Scientist: The target is 6-carboxy-5,6,7,8-tetrahydropterin synthase from a Poribacteria bacterium: MSFLTFIFRFSWNYKERTLKTTVLVPFEFYASYSLSIRETSHTHHWTLKLFVTGIPRNGMVIDILKLREITNPHIERIANTYLNENEVLDQRQAENPTCEMLCMYFFSHVAPQLEGYDVELSGVEVEIREPEGNEWGSARLEVD

The starting binder is a nanobody: EVQLVESGGGLVQAGGSLRLSCVASGIDLDRFALAWYRQPPGNERDWVATILPLFDTYADSVKGRFTVSRDNAKNTLYLQMNSLEPEDTATYYCWDILRPIWGQGTLVTVSS

This is the structural model for those sequences.
Amino acid sequence: MSFLTFIFRFSWNYKERTLKTTVLVPFEFYASYSLSIRETSHTHHWTLKLFVTGIPRNGMVIDILKLREITNPHIERIANTYLNENEVLDQRQAENPTCEMLCMYFFSHVAPQLEGYDVELSGVEVEIREPEGNEWGSARLEVD
Amino acid sequence: EVQLVESGGGLVQAGGSLRLSCVASGIDLDRFALAWYRQPPGNERDWVATILPLFDTYADSVKGRFTVSRDNAKNTLYLQMNSLEPEDTATYYCWDILRPIWGQGTLVTVSS
Repeated sequence: MSFLTFIFRFSWNYKERTLKTTVLVPFEFYASYSLSIRETSHTHHWTLKLFVTGIPRNGMVIDILKLREITNPHIERIANTYLNENEVLDQRQAENPTCEMLCMYFFSHVAPQLEGYDVELSGVEVEIREPEGNEWGSARLEVD
Repeated sequence: EVQLVESGGGLVQAGGSLRLSCVASGIDLDRFALAWYRQPPGNERDWVATILPLFDTYADSVKGRFTVSRDNAKNTLYLQMNSLEPEDTATYYCWDILRPIWGQGTLVTVSS
């Protein structure tokens, strides 16, 4: 058994590592919602973060301006609206526009529009804050 | 290892209805983000609908006319298409939203 045969078999079992880069692209908008029947709605500040993962080509995973062009229309349909009654968020099971539901809304619209860019929408994060309060909540949808 | 097979296409008159099926193997329908796509003759593929465990979305061109559903016992997704228009003529595909691998699809032809 030669030394070269051992080295060759060991190298065949080595898993190849590939460097990938995740670009984080943030967005902000305002919209109102309420959680209870008798609660008055308030305008809240919302942050959306898209996580796009891929191998950079010409120094970019994806053109950020293109990603914003894809994403902005979906923000515009909910920005400055009362989310509880916004028909684009109407779903079979949930009446509350939670951060989790907004993650699904953005993922479901943006992910298919990235077809052909050789990238993965690897995560969507949505955060809500009171206009002048310290209270906030967030959710992140992740692809694993 | 994941396989999704579309069926149910055919010729239908404008205003009519058709239900497409997508039979899955190698996945649990409730754990994947699945979508329907279509490719009109001579044109690029368009997204039609996304099916998440708790959230379904539709392209504006089909909202109100198309409905997605699932039957977990048969591991099958459905696309119910109502009020069909000639512009809905296309080959329809079902696949994982993040890694679409296009098979033969199922052809829907809507005549005027």

Colleague: All structures and binding outcomes here are computed predictions, not measurements.

Scientist: Numbering each chain sequentially, which way does binding move with the binder mutation p.Asp56Thr?

Colleague: Predicted binding improves, and this becomes the working design. In CDR2, Asp56 forms a salt bridge with target Arg92 and a backbone hydrogen bond to target Gln91. Threonine keeps only the latter. Elsewhere, binder Tyr37 gains a hydrogen bond to the backbone of target Pro112, while binder Leu98 leaves target Phe107. The salt bridge seems dispensable, though these exchanges do not clearly explain the gain.

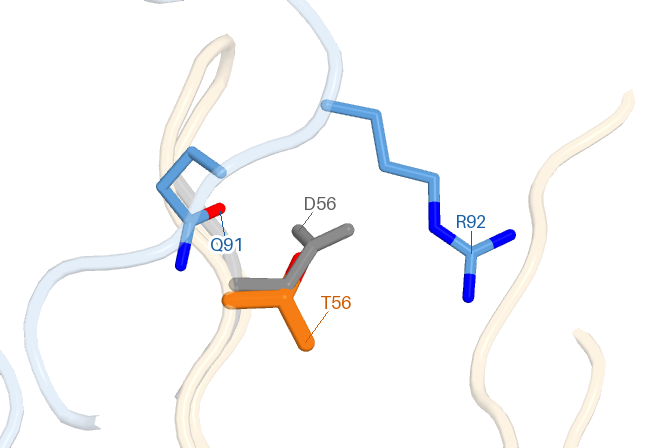
The p.Asp56Thr site with target Gln91 and Arg92, showing the old side chain in gray, the new in orange and target residues in blue. The close-ups each come from a single predicted structure, whose polar contacts are dashed; the text counts only contacts that most of the models share.

Scientist: Does p.Leu52Trp + p.Leu54Phe + p.Ile97Val + p.Leu98Val give the target a stronger partner?

Colleague: No, a far weaker one is predicted. In the working design, Leu52 and Leu54 rest against target Met104, with Leu52 also reaching target Phe107. CDR3's Ile97 and Leu98 meet target Ala111 and Val143. The mutant cannot be placed reliably. Larger rings may crowd CDR2 while valines shorten CDR3's reach, but these effects cannot be separated.

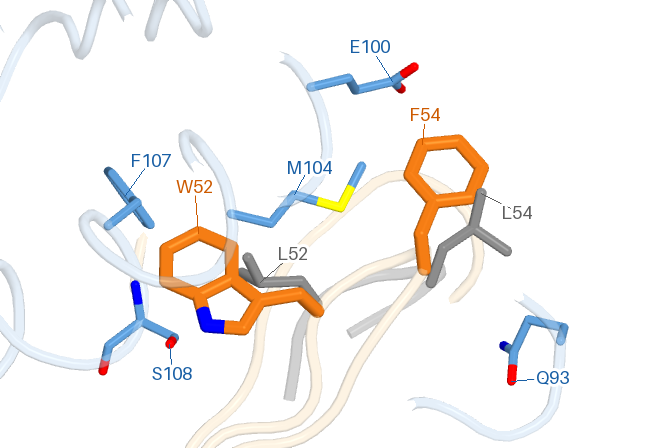
The p.Leu52Trp + p.Leu54Phe mutations laid onto the earlier pose, near target Met104, Phe107 and Ser108.

Scientist: Does p.Leu34Ile + p.Leu52Val + p.Thr56Asp + p.Thr57Ser weaken the interaction?

Colleague: No, the modelled interaction is essentially unaffected, and the working design stays. Binder Val52 keeps target Met104 but trades Phe107 for Ser108. Binder Asp56 recovers the salt bridge to target Arg92 and loses the bond to Gln91. Binder Ser57 retains threonine's contacts with target Ser108 and His109, adding a hydrogen bond to the Ser108 backbone. Binder position 34 makes no lasting contact either way. Small gains and losses may cancel.

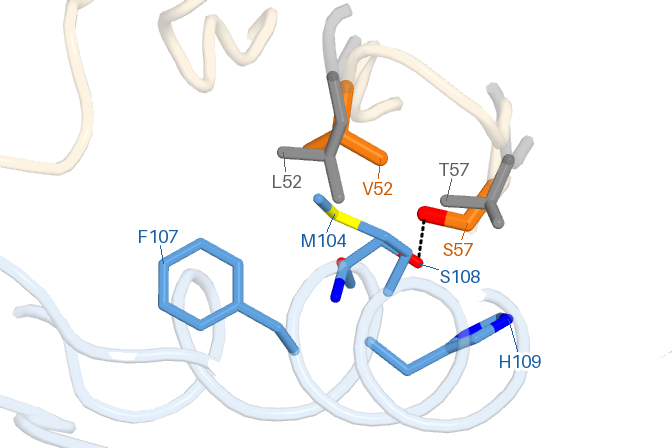
The p.Leu52Val + p.Thr57Ser mutations with target Met104, Phe107, Ser108 and His109.

Scientist: Consider p.Phe55Tyr. Does it raise, lower or preserve binding?

Colleague: It sharply lowers predicted binding. Binder Phe55 lies against target Gln91 and the helical residues Met101, Met104 and Tyr105, a largely hydrophobic patch. With tyrosine, no dependable arrangement emerges. Burying a hydroxyl without a hydrogen-bond partner is costly, and perhaps the loop, with its present sequence, cannot bring it to one.

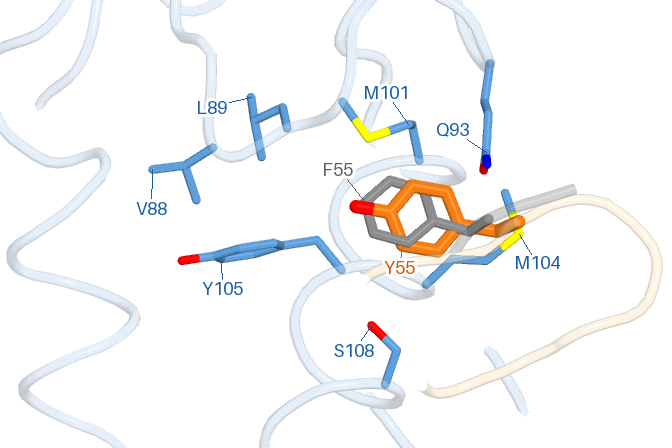
The p.Phe55Tyr site with target Leu89, Met101, Met104 and Tyr105.

Scientist: Would p.Leu52Phe + p.Thr57Ser bind less well than the working design?

Colleague: Yes, far less well in the prediction, and its placement is uncertain. Beforehand, binder Leu52 touches target Met104 and Phe107, and binder Thr57 hydrogen-bonds to target Ser108. Serine at 57 is tolerated in the earlier combination, so suspicion falls on the rigid ring at 52, although it is not tested alone.

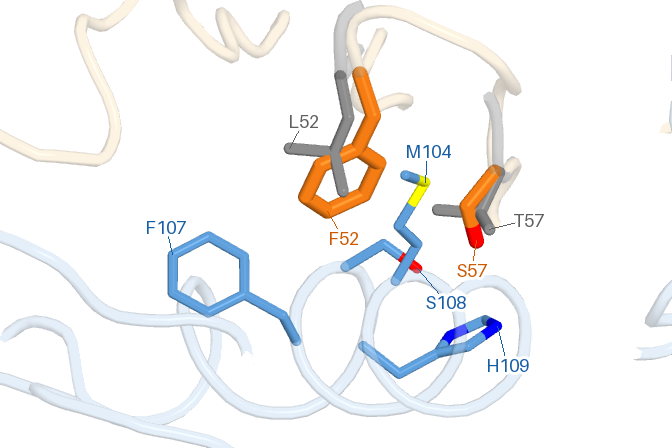
The p.Leu52Phe + p.Thr57Ser mutations laid onto the earlier pose, with target Met104, Phe107, Ser108 and His109.

Scientist: Tell me whether p.Thr56Leu gains or loses affinity.

Colleague: It loses much of its predicted affinity and has no trustworthy pose. Binder Thr56 bonds to target Gln91 through its backbone, which leucine could also do, so that contact does not explain the loss. A small polar side chain may simply suit the edge of this polar target loop better.

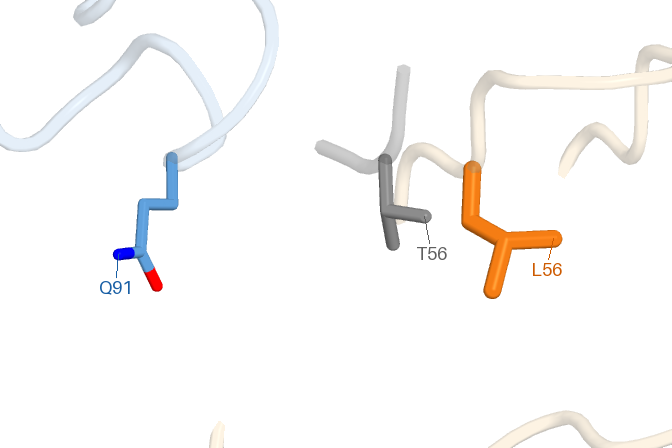
The p.Thr56Leu site beside target Gln91.

Scientist: Which way does binding go with p.Phe55Trp + p.Thr57Ala?

Colleague: Computed binding improves, and both mutations join the working design. Binder Trp55 keeps phenylalanine's contacts, reaches target Leu89 and hydrogen-bonds to target Ser108. Binder Ala57 gives up its own bond to that serine but still touches it and target His109. The broad indole plausibly covers more of the patch while taking over threonine's polar role. Binder Lys63 also no longer sits near the like charge of target Arg77, and binder Tyr37 meets target Glu115. Neither mutation can take sole credit.

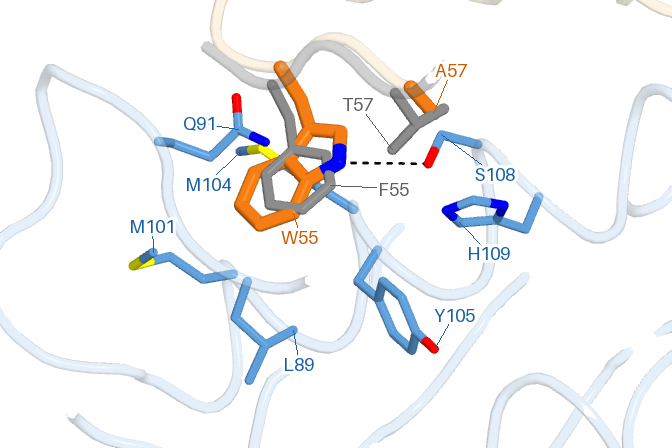
The p.Phe55Trp + p.Thr57Ala mutations with target Leu89, Met104, Tyr105, Ser108 and His109.

Scientist: Is p.Ala33Phe + p.Thr50Trp + p.Trp55Leu + p.Trp95Tyr a stronger partner?

Colleague: No, it is predicted to be much weaker, with no settled position on the target. In the working design, Ala33 touches target Phe107, Thr50 bonds to the backbone of target Ser108, and Trp95 lies against target Glu115. Enlarging the two small residues could push the helix away, while leucine at 55 gives up the indole's breadth and hydrogen bond.

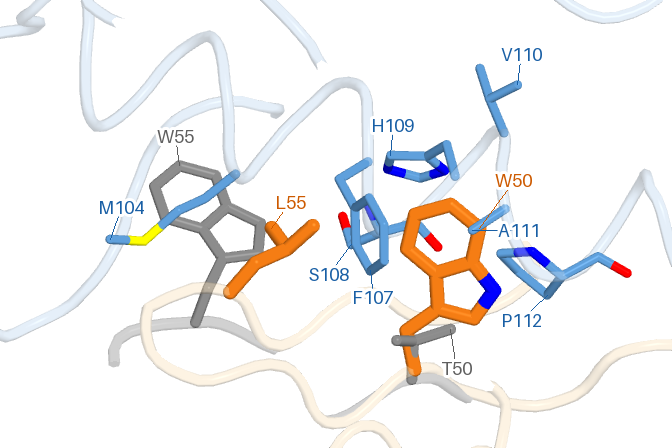
The p.Thr50Trp + p.Trp55Leu mutations laid onto the earlier pose, along the target stretch from Met104 to Pro112.

Scientist: Does p.Leu52Val + p.Trp55Tyr + p.Thr56Ala + p.Leu98Phe weaken the interaction?

Colleague: Yes, the modelled interaction weakens greatly, and the binder docks differently. Its Tyr55 leaves the methionine patch for target Arg77, its Val52 only grazes target Val88 and His109, and its Ala56 has no stable partner. Binder position 98 moves from target Val143 to Arg92, Gln93 and Met101. With the whole pose changed, no single mutation can be blamed.

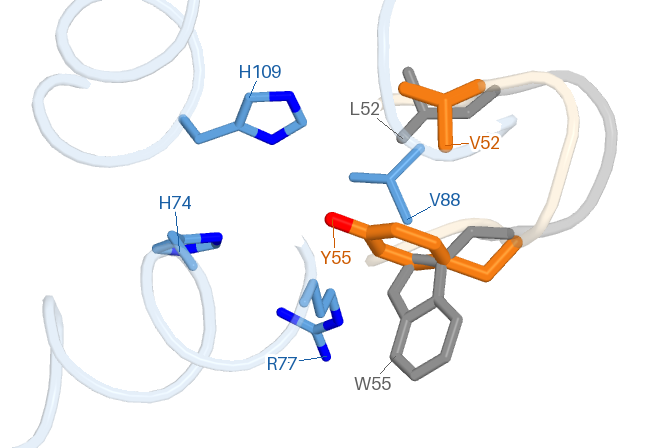
The p.Leu52Val + p.Trp55Tyr mutations with the old binder laid onto the new pose, near target His74, Arg77, Val88 and His109.

Scientist: Does p.Pro53Tyr raise, lower or preserve binding?

Colleague: It lowers predicted binding severely. Neither residue makes steady contact with the target, so contacts offer no explanation. Proline restricts the backbone, and may hold CDR2 in the shape that presents binder Leu52 and Trp55 to the helix.

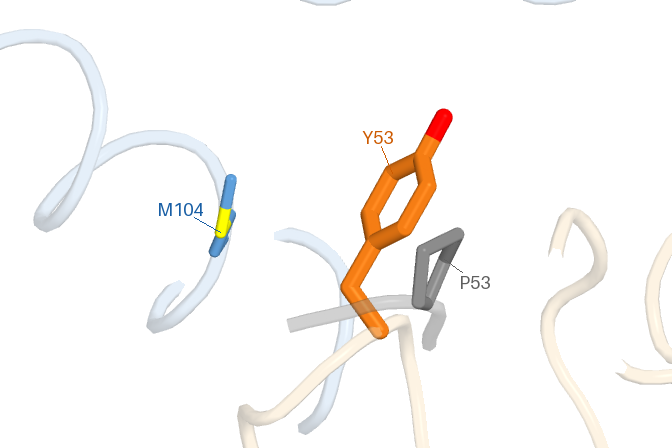
The p.Pro53Tyr site with target Met104.

Scientist: Would p.Trp55Ser bind less well?

Colleague: Yes, it is expected to bind far less well, and no reliable complex emerges. Serine can form hydrogen bonds, but it is too small to span target Leu89, Met101, Met104 and Tyr105 as tryptophan does. Lost packing is the likely cost.

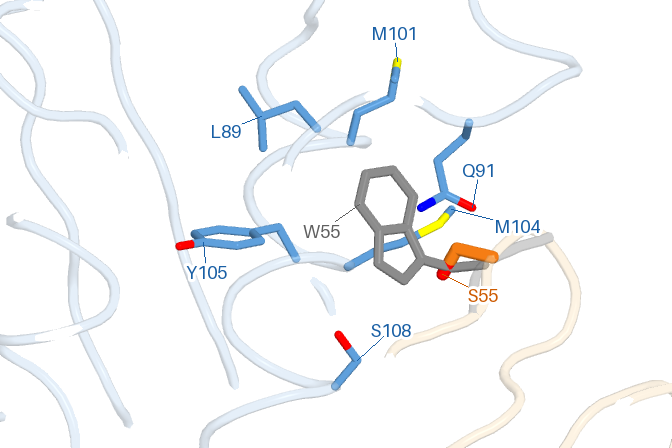
The p.Trp55Ser mutation laid onto the earlier pose, with target Leu89, Met101, Met104 and Tyr105.

Scientist: Does p.Trp55Lys gain or lose affinity?

Colleague: Predicted affinity falls steeply, again without a credible pose. Lysine has length but no flat face, and it would bring a charge into the greasy patch that tryptophan covers. Reach alone seems insufficient.

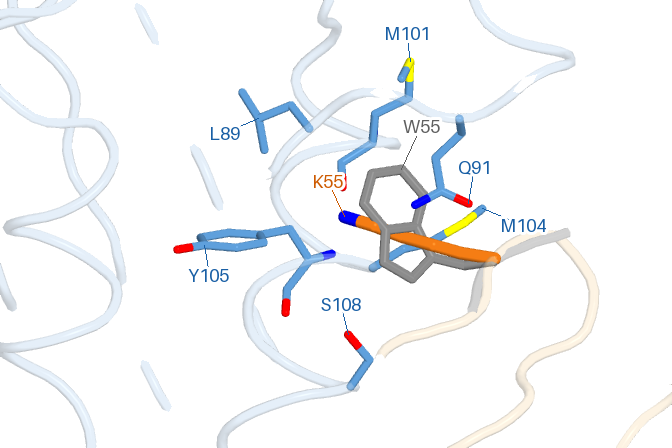
The p.Trp55Lys mutation laid onto the earlier pose, with target Met101, Met104, Tyr105 and Ser108.

Scientist: What is the direction of any change with p.Phe32Ala + p.Leu54Asp + p.Trp55Tyr + p.Pro100Lys?

Colleague: Upward: predicted binding improves, and all four enter the working design. Binder Tyr55 loses target Leu89, Gln91 and the hydrogen bond to Ser108, but still covers Met101, Met104 and Tyr105, and bonds to the backbone of target Asp90. Binder Thr56 switches from target Gln91 to Asp90, using both backbone and side chain. Binder Asp54 exchanges packing on target Met104 for a backbone hydrogen bond to Gln93. In CDR3, Lys100 bonds to the backbone of target Val119, where proline has no steady contact. Binder Lys63 gains a bond to the backbone of target Glu87, and binder position 32 stays off the interface.

Tyrosine at 55 fares badly in the earlier mutants, so context matters. The accompanying mutations may let its hydroxyl find a partner, but none is isolated.

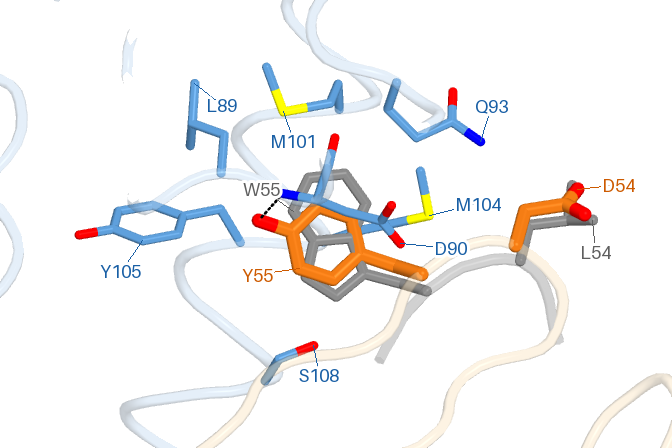
The p.Leu54Asp + p.Trp55Tyr mutations with target Asp90, Gln93, Met101, Met104 and Tyr105.

Scientist: Does p.Leu52Phe + p.Leu98Phe make a stronger partner than that?

Colleague: No, a weaker one is predicted. Binder Phe52 keeps target Met104 but swaps Phe107 for Leu141, and binder Phe98 loses target Val143, merely brushing Glu142. Binder Tyr37 and Thr50 lose their bonds to the target helix backbone. New contacts, including a salt bridge from binder Lys100 to target Glu120, do not compensate. The rings may be nudging the binder out of its seat.

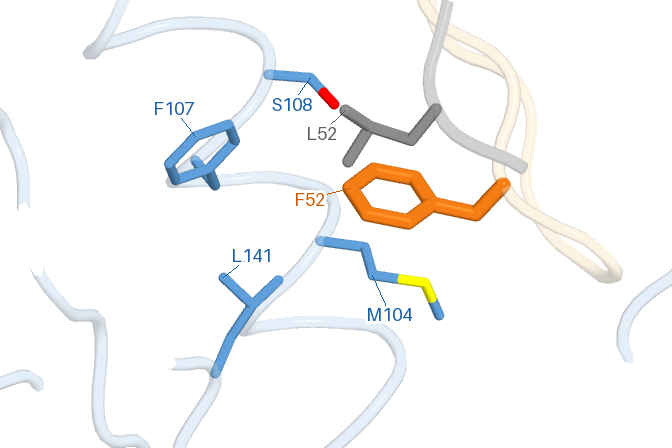
The p.Leu52Phe site with target Met104, Phe107, Ser108 and Leu141.

Scientist: Does p.Tyr55Val + p.Thr56Ile + p.Trp95Met + p.Leu98Phe weaken the interaction?

Colleague: Yes, greatly, according to the prediction. Binder Val55 reaches only target Met104, and binder Ile56, lacking a hydroxyl, just skims target Asp90. Binder Asp54 trades its bond to target Gln93 for a salt bridge with Arg92. In CDR3, Met95 still meets target Glu115, and Phe98 touches target Phe107 as well as Val143, so the CDR2 losses look the likelier cause.

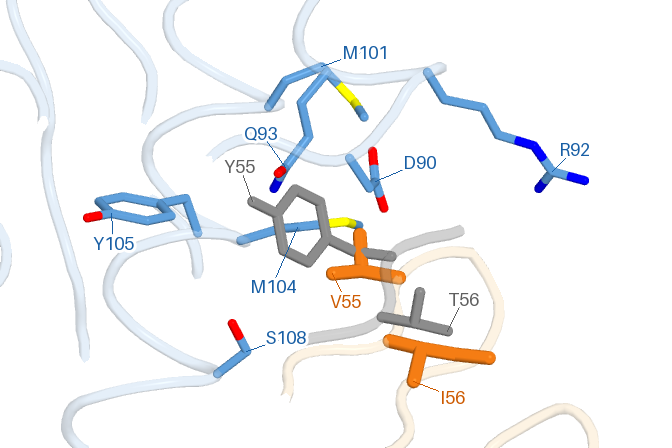
The p.Tyr55Val + p.Thr56Ile mutations with target Asp90, Arg92, Met101, Met104 and Tyr105.

Scientist: Which design is best overall?

Colleague: The one carrying p.Phe32Ala + p.Leu54Asp + p.Phe55Tyr + p.Asp56Thr + p.Thr57Ala + p.Pro100Lys relative to the start. Its predicted binding is far better than the starting design's, with moderate confidence in the interface. Its sequence is: EVQLVESGGGLVQAGGSLRLSCVASGIDLDRAALAWYRQPPGNERDWVATILPDYTAYADSVKGRFTVSRDNAKNTLYLQMNSLEPEDTATYYCWDILRKIWGQGTLVTVSS

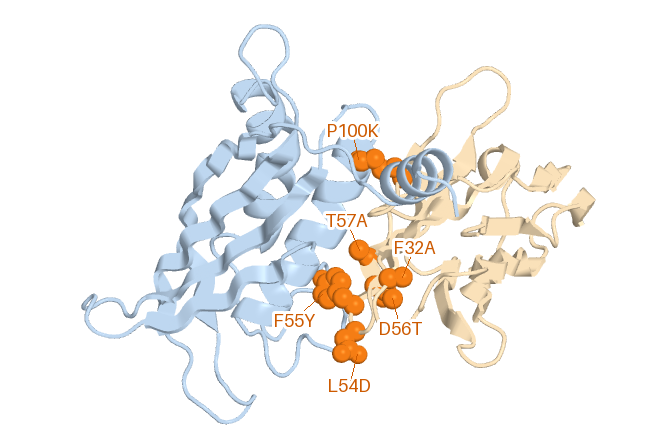
The final complex, with the target pale blue, the binder pale orange and side chains that differ from the start as orange spheres.

Scientist: What does this target want from a binder?

Colleague: The predictions favor an aromatic ring at binder position 55, covering target Met101, Met104 and Tyr105. Tryptophan serves alongside binder Ala57, and tyrosine serves where it can apparently also bond to target Asp90. Around it, they favor the binder's aliphatic Leu52, loop-shaping Pro53 and small, polar Thr56, with Asp54 and Lys100 adding hydrogen bonds. Compact binder Ala33 and Thr50, with framework Tyr37 and Trp47, line the target helix from Phe107 to Pro112, while binder Leu98 meets target Val143.

They disfavor nonaromatic residues at binder position 55, a large hydrophobic residue at 56 and tyrosine at 53. Rings at 52, and possibly at 33, 50 and 98, also look best avoided, though that evidence comes only from combined mutations.